The starting design was an 89-residue helical minibinder against a DUF4767 domain-containing protein from Levilactobacillus brevis.

Target sequence: MILHKKEWLLALFTVTTALGLADTTANAKTIWSFGNKMKTVRTAPKSIRGNWYGFGYSTDKHPLKLSVRKKGFVVPVKKHGKTVSKTLTYVKNWKTAYKGKLVPSVDLRKESHGWYYFSVNGNHWNISDNTFFTGMIQPVKYKHTTALAYYPITIEKKGKVLLLTKKKYNHPVYMSTKHLTIVNLYGGK

Starting binder: MTKKERRAAVLFVKLYDALEEYAQADEEDRAELRKAIGIALKHDGFTPAQIARVKKKLRNGEYKPWLKYMRKNVDPEGIRKFLEELRKL

The two are predicted to dock like this:
Amino acid sequence: MILHKKEWLLALFTVTTALGLADTTANAKTIWSFGNKMKTVRTAPKSIRGNWYGFGYSTDKHPLKLSVRKKGFVVPVKKHGKTVSKTLTYVKNWKTAYKGKLVPSVDLRKESHGWYYFSVNGNHWNISDNTFFTGMIQPVKYKHTTALAYYPITIEKKGKVLLLTKKKYNHPVYMSTKHLTIVNLYGGK
Amino acid sequence: MTKKERRAAVLFVKLYDALEEYAQADEEDRAELRKAIGIALKHDGFTPAQIARVKKKLRNGEYKPWLKYMRKNVDPEGIRKFLEELRKL
Repeated sequence: MILHKKEWLLALFTVTTALGLADTTANAKTIWSFGNKMKTVRTAPKSIRGNWYGFGYSTDKHPLKLSVRKKGFVVPVKKHGKTVSKTLTYVKNWKTAYKGKLVPSVDLRKESHGWYYFSVNGNHWNISDNTFFTGMIQPVKYKHTTALAYYPITIEKKGKVLLLTKKKYNHPVYMSTKHLTIVNLYGGK
Repeated sequence: MTKKERRAAVLFVKLYDALEEYAQADEEDRAELRKAIGIALKHDGFTPAQIARVKKKLRNGEYKPWLKYMRKNVDPEGIRKFLEELRKL
């Protein structure tokens, strides 16, 4: 007798108790993962590279541009009341992001099930009203083209994820989670 | 999630990841993690005194209740309460 039913029950409990992520009506599969399973990415895969437009969170008032490049991100930030572009280079590892000082950078990591995790670094430049600061992204098909499925920390809207799209839309665009595996990094262990 | 809630969530996530590594690290890596945590806290407006108190509790093993709380409380209110208590140390 080697199996421990407590561990199985804890995994099941974890799936059902985090931030209301459970979406039984959308048939989404949610798994739990720790950040220590993610691999640091220093060169973005071609599948996520591009200029992407969308809402950083469903309550944002305007779409913003996220540029994913081979060696970093370009994100919008507010500076003296104006929106300007800020270039963020990929960090090599967690120690580099925190050793000495933080420079404008992005921690890009490969997760599982097609997801990539990102988190930006810096002082008061990390976050502006509509700047992309953290999230999970995955390339998906949308209306015969490629888009990025996106959520910042957890799923905001039951059964749906935001899309970052090649075309600019003046409203949030969503995709059903029905055929995705949602990776919960932060909800219970 | 509001912009303020997003900022709090980013710090919370960075702390959680660092604490999970800290729990499994040897003392040499723990010393470096305490420095990294201090830098992250400084960038989010913690005072040197607040950072010193956080580092003291890290050395004393008092991060374990923090991990237990953080694993169960990832909603915006839970995040806010955790960071509020951390600033009061």

The binder sat mainly on its first two helices. Helix 1 ran from target Y57 and D60, past F133 and I153, to W94, while helix 2 lay along the target's W94 to L102 stretch. Every structure and outcome here reflects a prediction model's view of the interface, not a lab measurement. Each design was compared with the baseline, meaning the best design up to that point.

## Design 1: R71->K

In this binder, R71->K left predicted binding about the same. In helix 4, the arginine's backbone had hydrogen-bonded to that of target G188, which lysine only grazed. The pose shifted and binder K3 lost its salt bridge to target D129, so neither link seemed essential. R71 stayed.

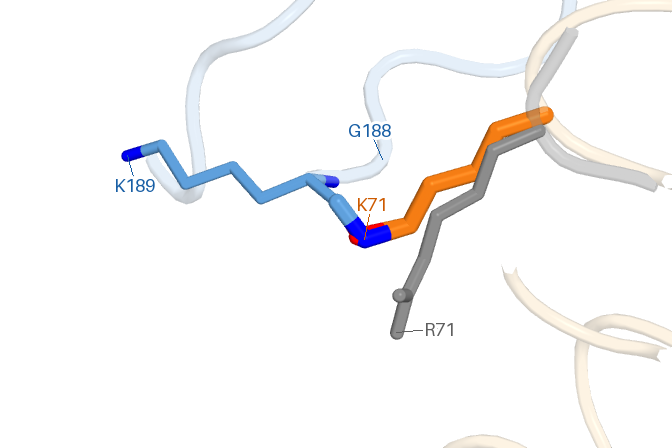
R71->K near target G188 and K189, with the old binder overlaid on the new pose (old side chain gray, new orange, target residues blue). Each close-up shows one of several predicted models, with close polar atoms joined by dashes; the text follows the consensus of the predictions, so the two can differ.

## Design 2: L33->M

Placed in the baseline, L33->M seemed unfavorable to predicted binding. Leucine in helix 2 had rested against target W94, and methionine left the binder without a reliable placement. A compact, branched side chain may suit that ring better than a flexible one.

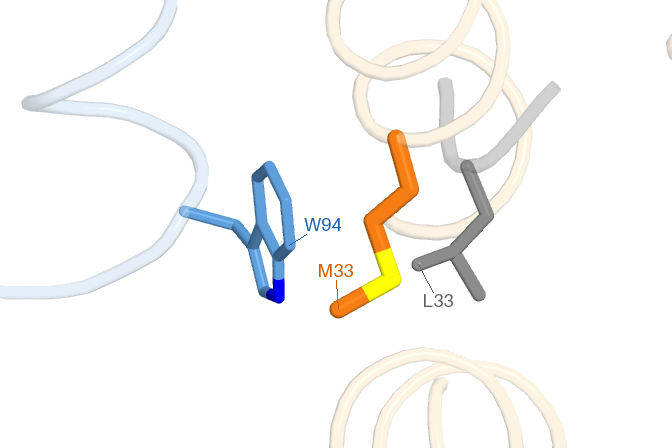
L33->M beside target W94.

## Design 3: V74->M

For V74->M, the computed call was worse. This loop valine had touched target Y186 and G187. Methionine may have been too long, though the resulting pose was too uncertain to tell.

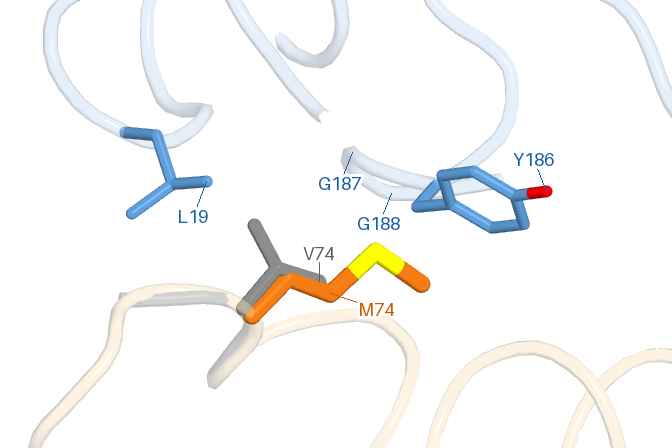
V74->M overlaid on the earlier pose, near target Y186, G187 and G188.

## Design 4: E21->K

Here, E21->K made little difference to modelled binding and was not kept. The helix 1 glutamate had both packed against target W94 and hydrogen-bonded to it. In a shifted pose, lysine retained only the packing and brought its positive charge near target R109.

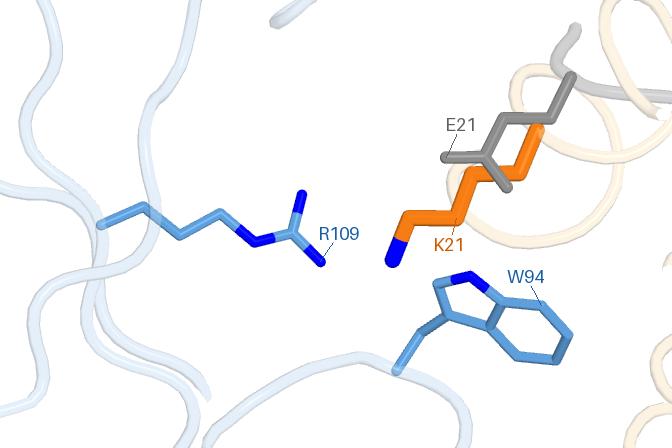
E21->K with target W94 and R109.

## Design 5: R7->I

It appeared that R7->I hurt the baseline's predicted binding. Arginine in helix 1 had leaned on target I127. Isoleucine might look like a natural partner for that hydrophobic residue, but no dependable pose emerged, perhaps because arginine's reach mattered.

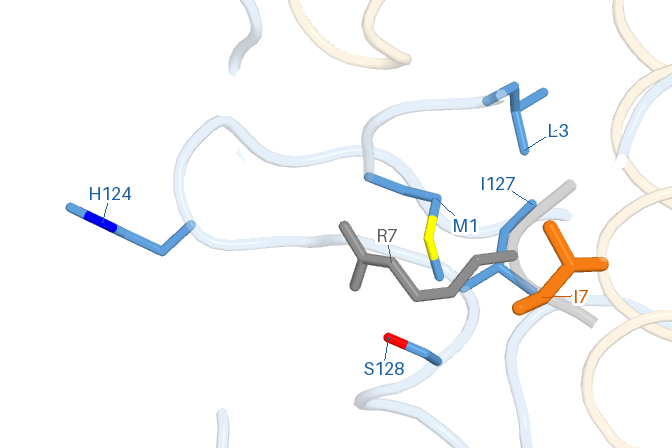
R7->I near target H124, I127 and S128.

## Design 6: M1->R, R7->Q, P76->V

Together, M1->R, R7->Q and P76->V were predicted to be worse. The binder's N-terminal M1 had contacted target Y57, and its R7 target I127, while P76 in helix 5 had no consistent partner. The variant could not be placed with confidence, and no single mutation could be blamed.

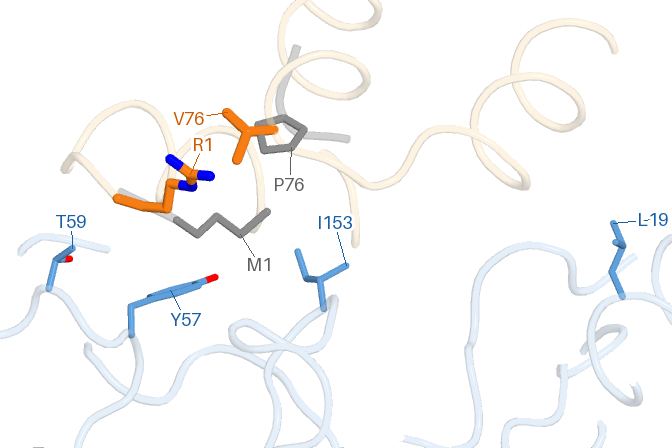
M1->R and P76->V, with target Y57, T59 and I153.

## Design 7: E21->Q

In this binder, E21->Q greatly boosted predicted binding and set a new baseline. Glutamine stayed against target W94 without glutamate's hydrogen bond. As the pose moved, binder D29 added packing against target K95, and binder D17 came near the like-charged target D107. Since lysine had not helped, this site may prefer a neutral side chain, though the contacts did not explain so large a gain.

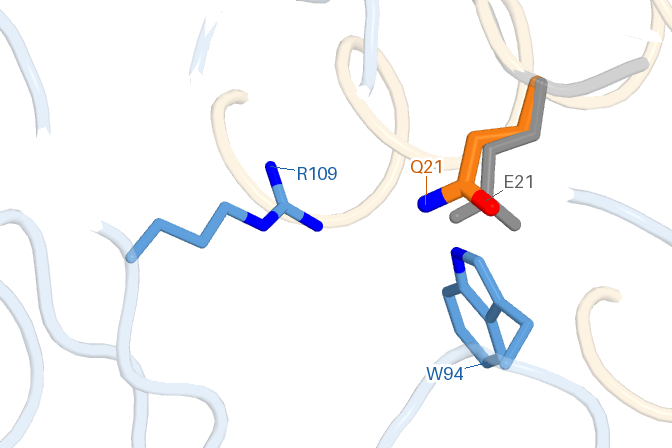
E21->Q with target W94 and R109, the old binder overlaid on the new pose.

## Design 8: D29->A

Introduced into the baseline, D29->A looked strongly unfavorable to computed binding. The helix 2 aspartate had formed a salt bridge with target K95. Alanine, unable to pair with that charge, touched target W94 and Y98 instead. The binder also shifted, breaking the bridge from its D17 to target R109, so the cost plausibly reflected both lost ion pairs.

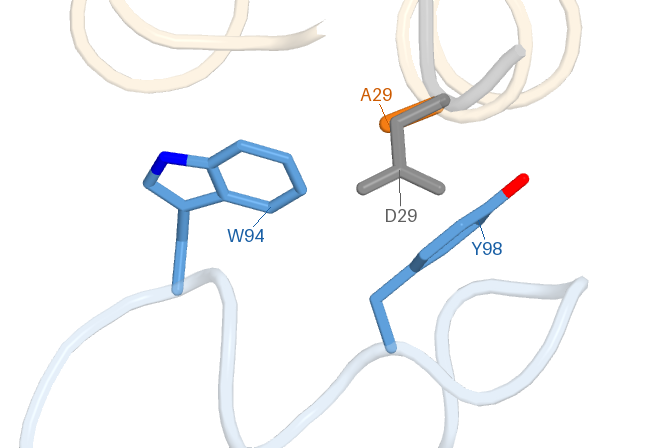
D29->A with target W94 and Y98, the old binder overlaid on the new pose.

## Design 9: V10->G, D17->E, I39->R

For V10->G, D17->E and I39->R combined, the predicted call was far worse. In helix 1, V10 had only brushed the target, and glycine brushed less of it. D17 had engaged target S33, F34 and R109, whereas the longer glutamate hydrogen-bonded to Y117, S119 and Y186 in a shifted pose. In helix 2, position 39 traded packing against target K101 and L102 for a hydrogen bond to the Y98 backbone. The lost salt bridge and glycine's poor helix propensity were both suspects, but neither was isolated.

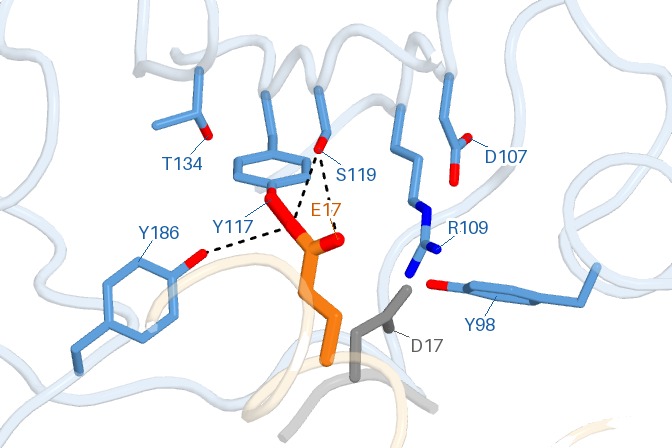
D17->E among target D107, R109, Y117, S119 and Y186.

## Design 10: R6->I

Here, R6->I did not appreciably alter predicted binding. This helix 1 position lost its salt bridge to target D60, kept Y57 and picked up F133. Hydrophobic packing may have offset the missing charge pair. The baseline retained R6.

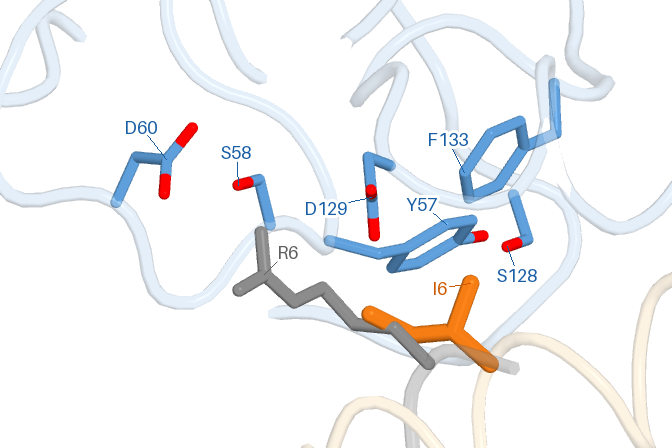
R6->I with target Y57, D60 and F133.

## Design 11: A40->L

Added to the baseline, A40->L seemed favorable to modelled binding and was carried forward. Alanine in helix 2 had made no lasting contact, while leucine reached target Y98, plausibly covering more of its ring. The pose adjusted, bringing binder E32 against target W94 and binder I39 against target G100.

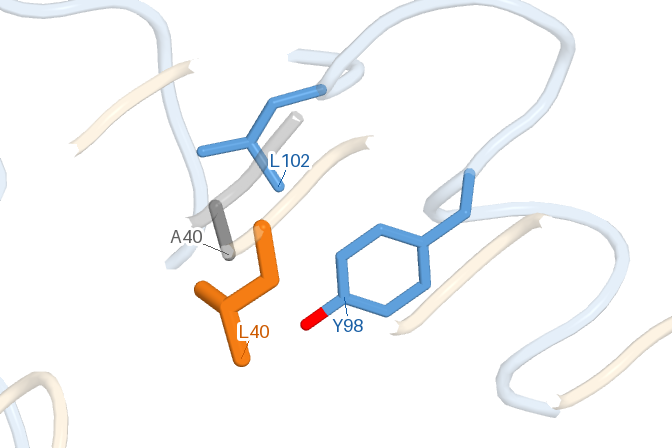
A40->L beside target Y98 and L102.

## Design 12: V13->R

V13->R drew a computed verdict of far worse. Valine in helix 1 had nestled among target F34, I153 and Y186. Arginine lay against Y117 and Y186 with its charge near target R109, and binder D17 lost hold of target S33 and F34. Charge repulsion and extra bulk in a hydrophobic patch probably displaced the helix.

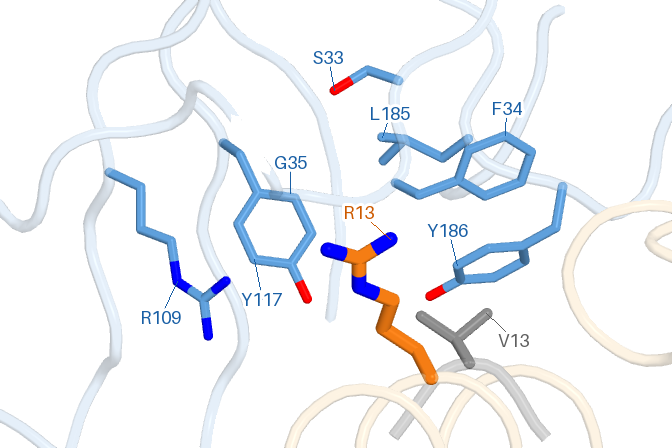
V13->R among target F34, R109, Y117 and Y186.

## Design 13: V13->L, E32->N, A36->T

In this binder, V13->L, E32->N and A36->T together improved predicted binding, and all were kept. Leucine preserved contact with target F34 and I153 and exchanged Y186 for L185. In helix 2, position 32 left target W94 for K99 and a backbone-to-backbone hydrogen bond with G100. Threonine kept alanine's contact with target Y98 and also bonded to the G100 backbone. In the shifted pose, binder D17 and A18 reached target Y98 too. This comparison alone could not divide the credit.

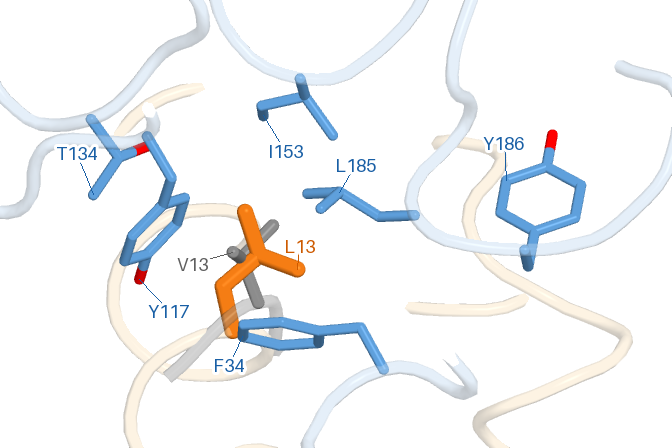
V13->L among target F34, I153, L185 and Y186.

## Design 14: D29->L

In the baseline, D29->L appeared highly unfavorable to predicted binding. Aspartate had lain against target W94 and K95, pairing with the lysine's charge, and leucine yielded no trustworthy pose. With both small and large nonpolar replacements faring badly, the negative charge was probably what counted.

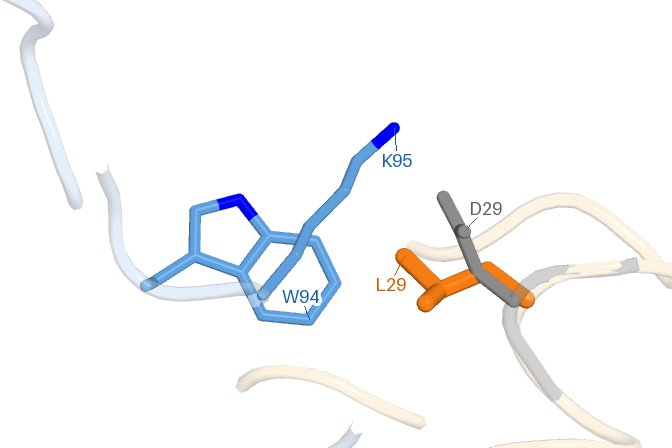
D29->L overlaid on the earlier pose, beside target W94 and K95.

## Design 15: T36->A

For the reversion T36->A, the computed call was worse. Alanine still touched target Y98 but lost the hydrogen bond to G100. Binder D17 and A18 also let go of target Y98, as binder N32 did of target K99. This isolated a contribution from threonine, whose hydroxyl likely helped secure the target loop.

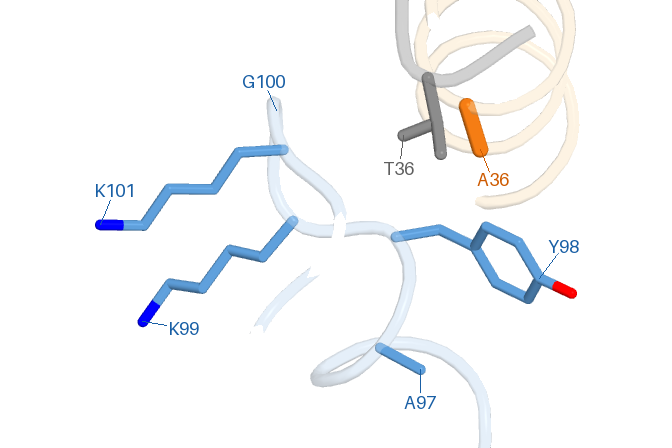
T36->A beside target Y98, K99 and G100.

## Design 16: Q24->V

Here, Q24->V left expected binding essentially unchanged and was not adopted. Glutamine in helix 1 had hydrogen-bonded to the backbone of target W32, while valine found no regular partner. That bond apparently added little.

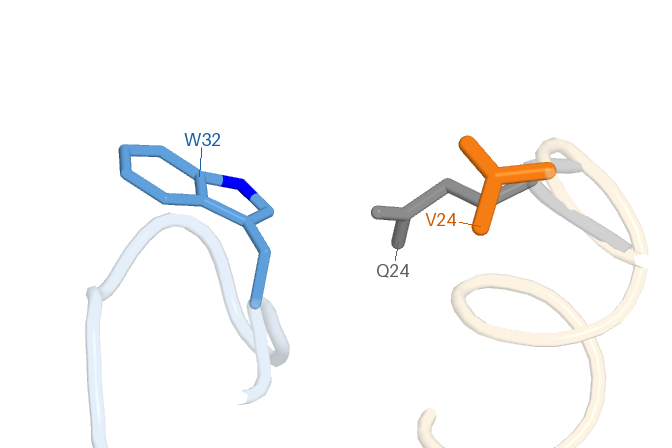
Q24->V near target W32.

## What the predictions favored

Design 13 was the best overall, with a confidently modelled interface and far better predicted binding than the start. It carried V13->L, E21->Q, E32->N, A36->T and A40->L.

Final binder: MTKKERRAAVLFLKLYDALEQYAQADEEDRANLRKTIGILLKHDGFTPAQIARVKKKLRNGEYKPWLKYMRKNVDPEGIRKFLEELRKL

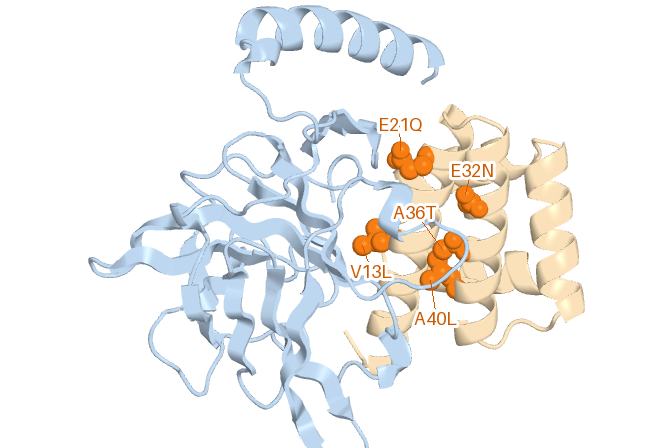
The final complex, with the target pale blue, the binder pale orange and side chains that differ from the start as orange spheres.

On binder helix 1, the predictions favored an aliphatic residue at 13 for target F34 and I153, and neutral glutamine at 21 beside target W94. Binder D17 linked target S33, Y98 and R109, though it was never mutated alone. On helix 2, they favored aspartate at 29 for target K95, leucine at 33 for W94, and threonine at 36 for Y98 and the G100 backbone. Leucine at 40 also helped, although it was not among the final contacts.

Binder positions 6, 24 and 71 tolerated the substitutions tried. The predictions argued against arginine at 13, nonpolar residues at 29, methionine at 33 or 74, isoleucine at 7 and alanine at 36. Broadly, they favored fitted hydrophobic packing on this target's aromatic residues, held in register by a salt bridge to K95 and hydrogen bonds to the loop just after it.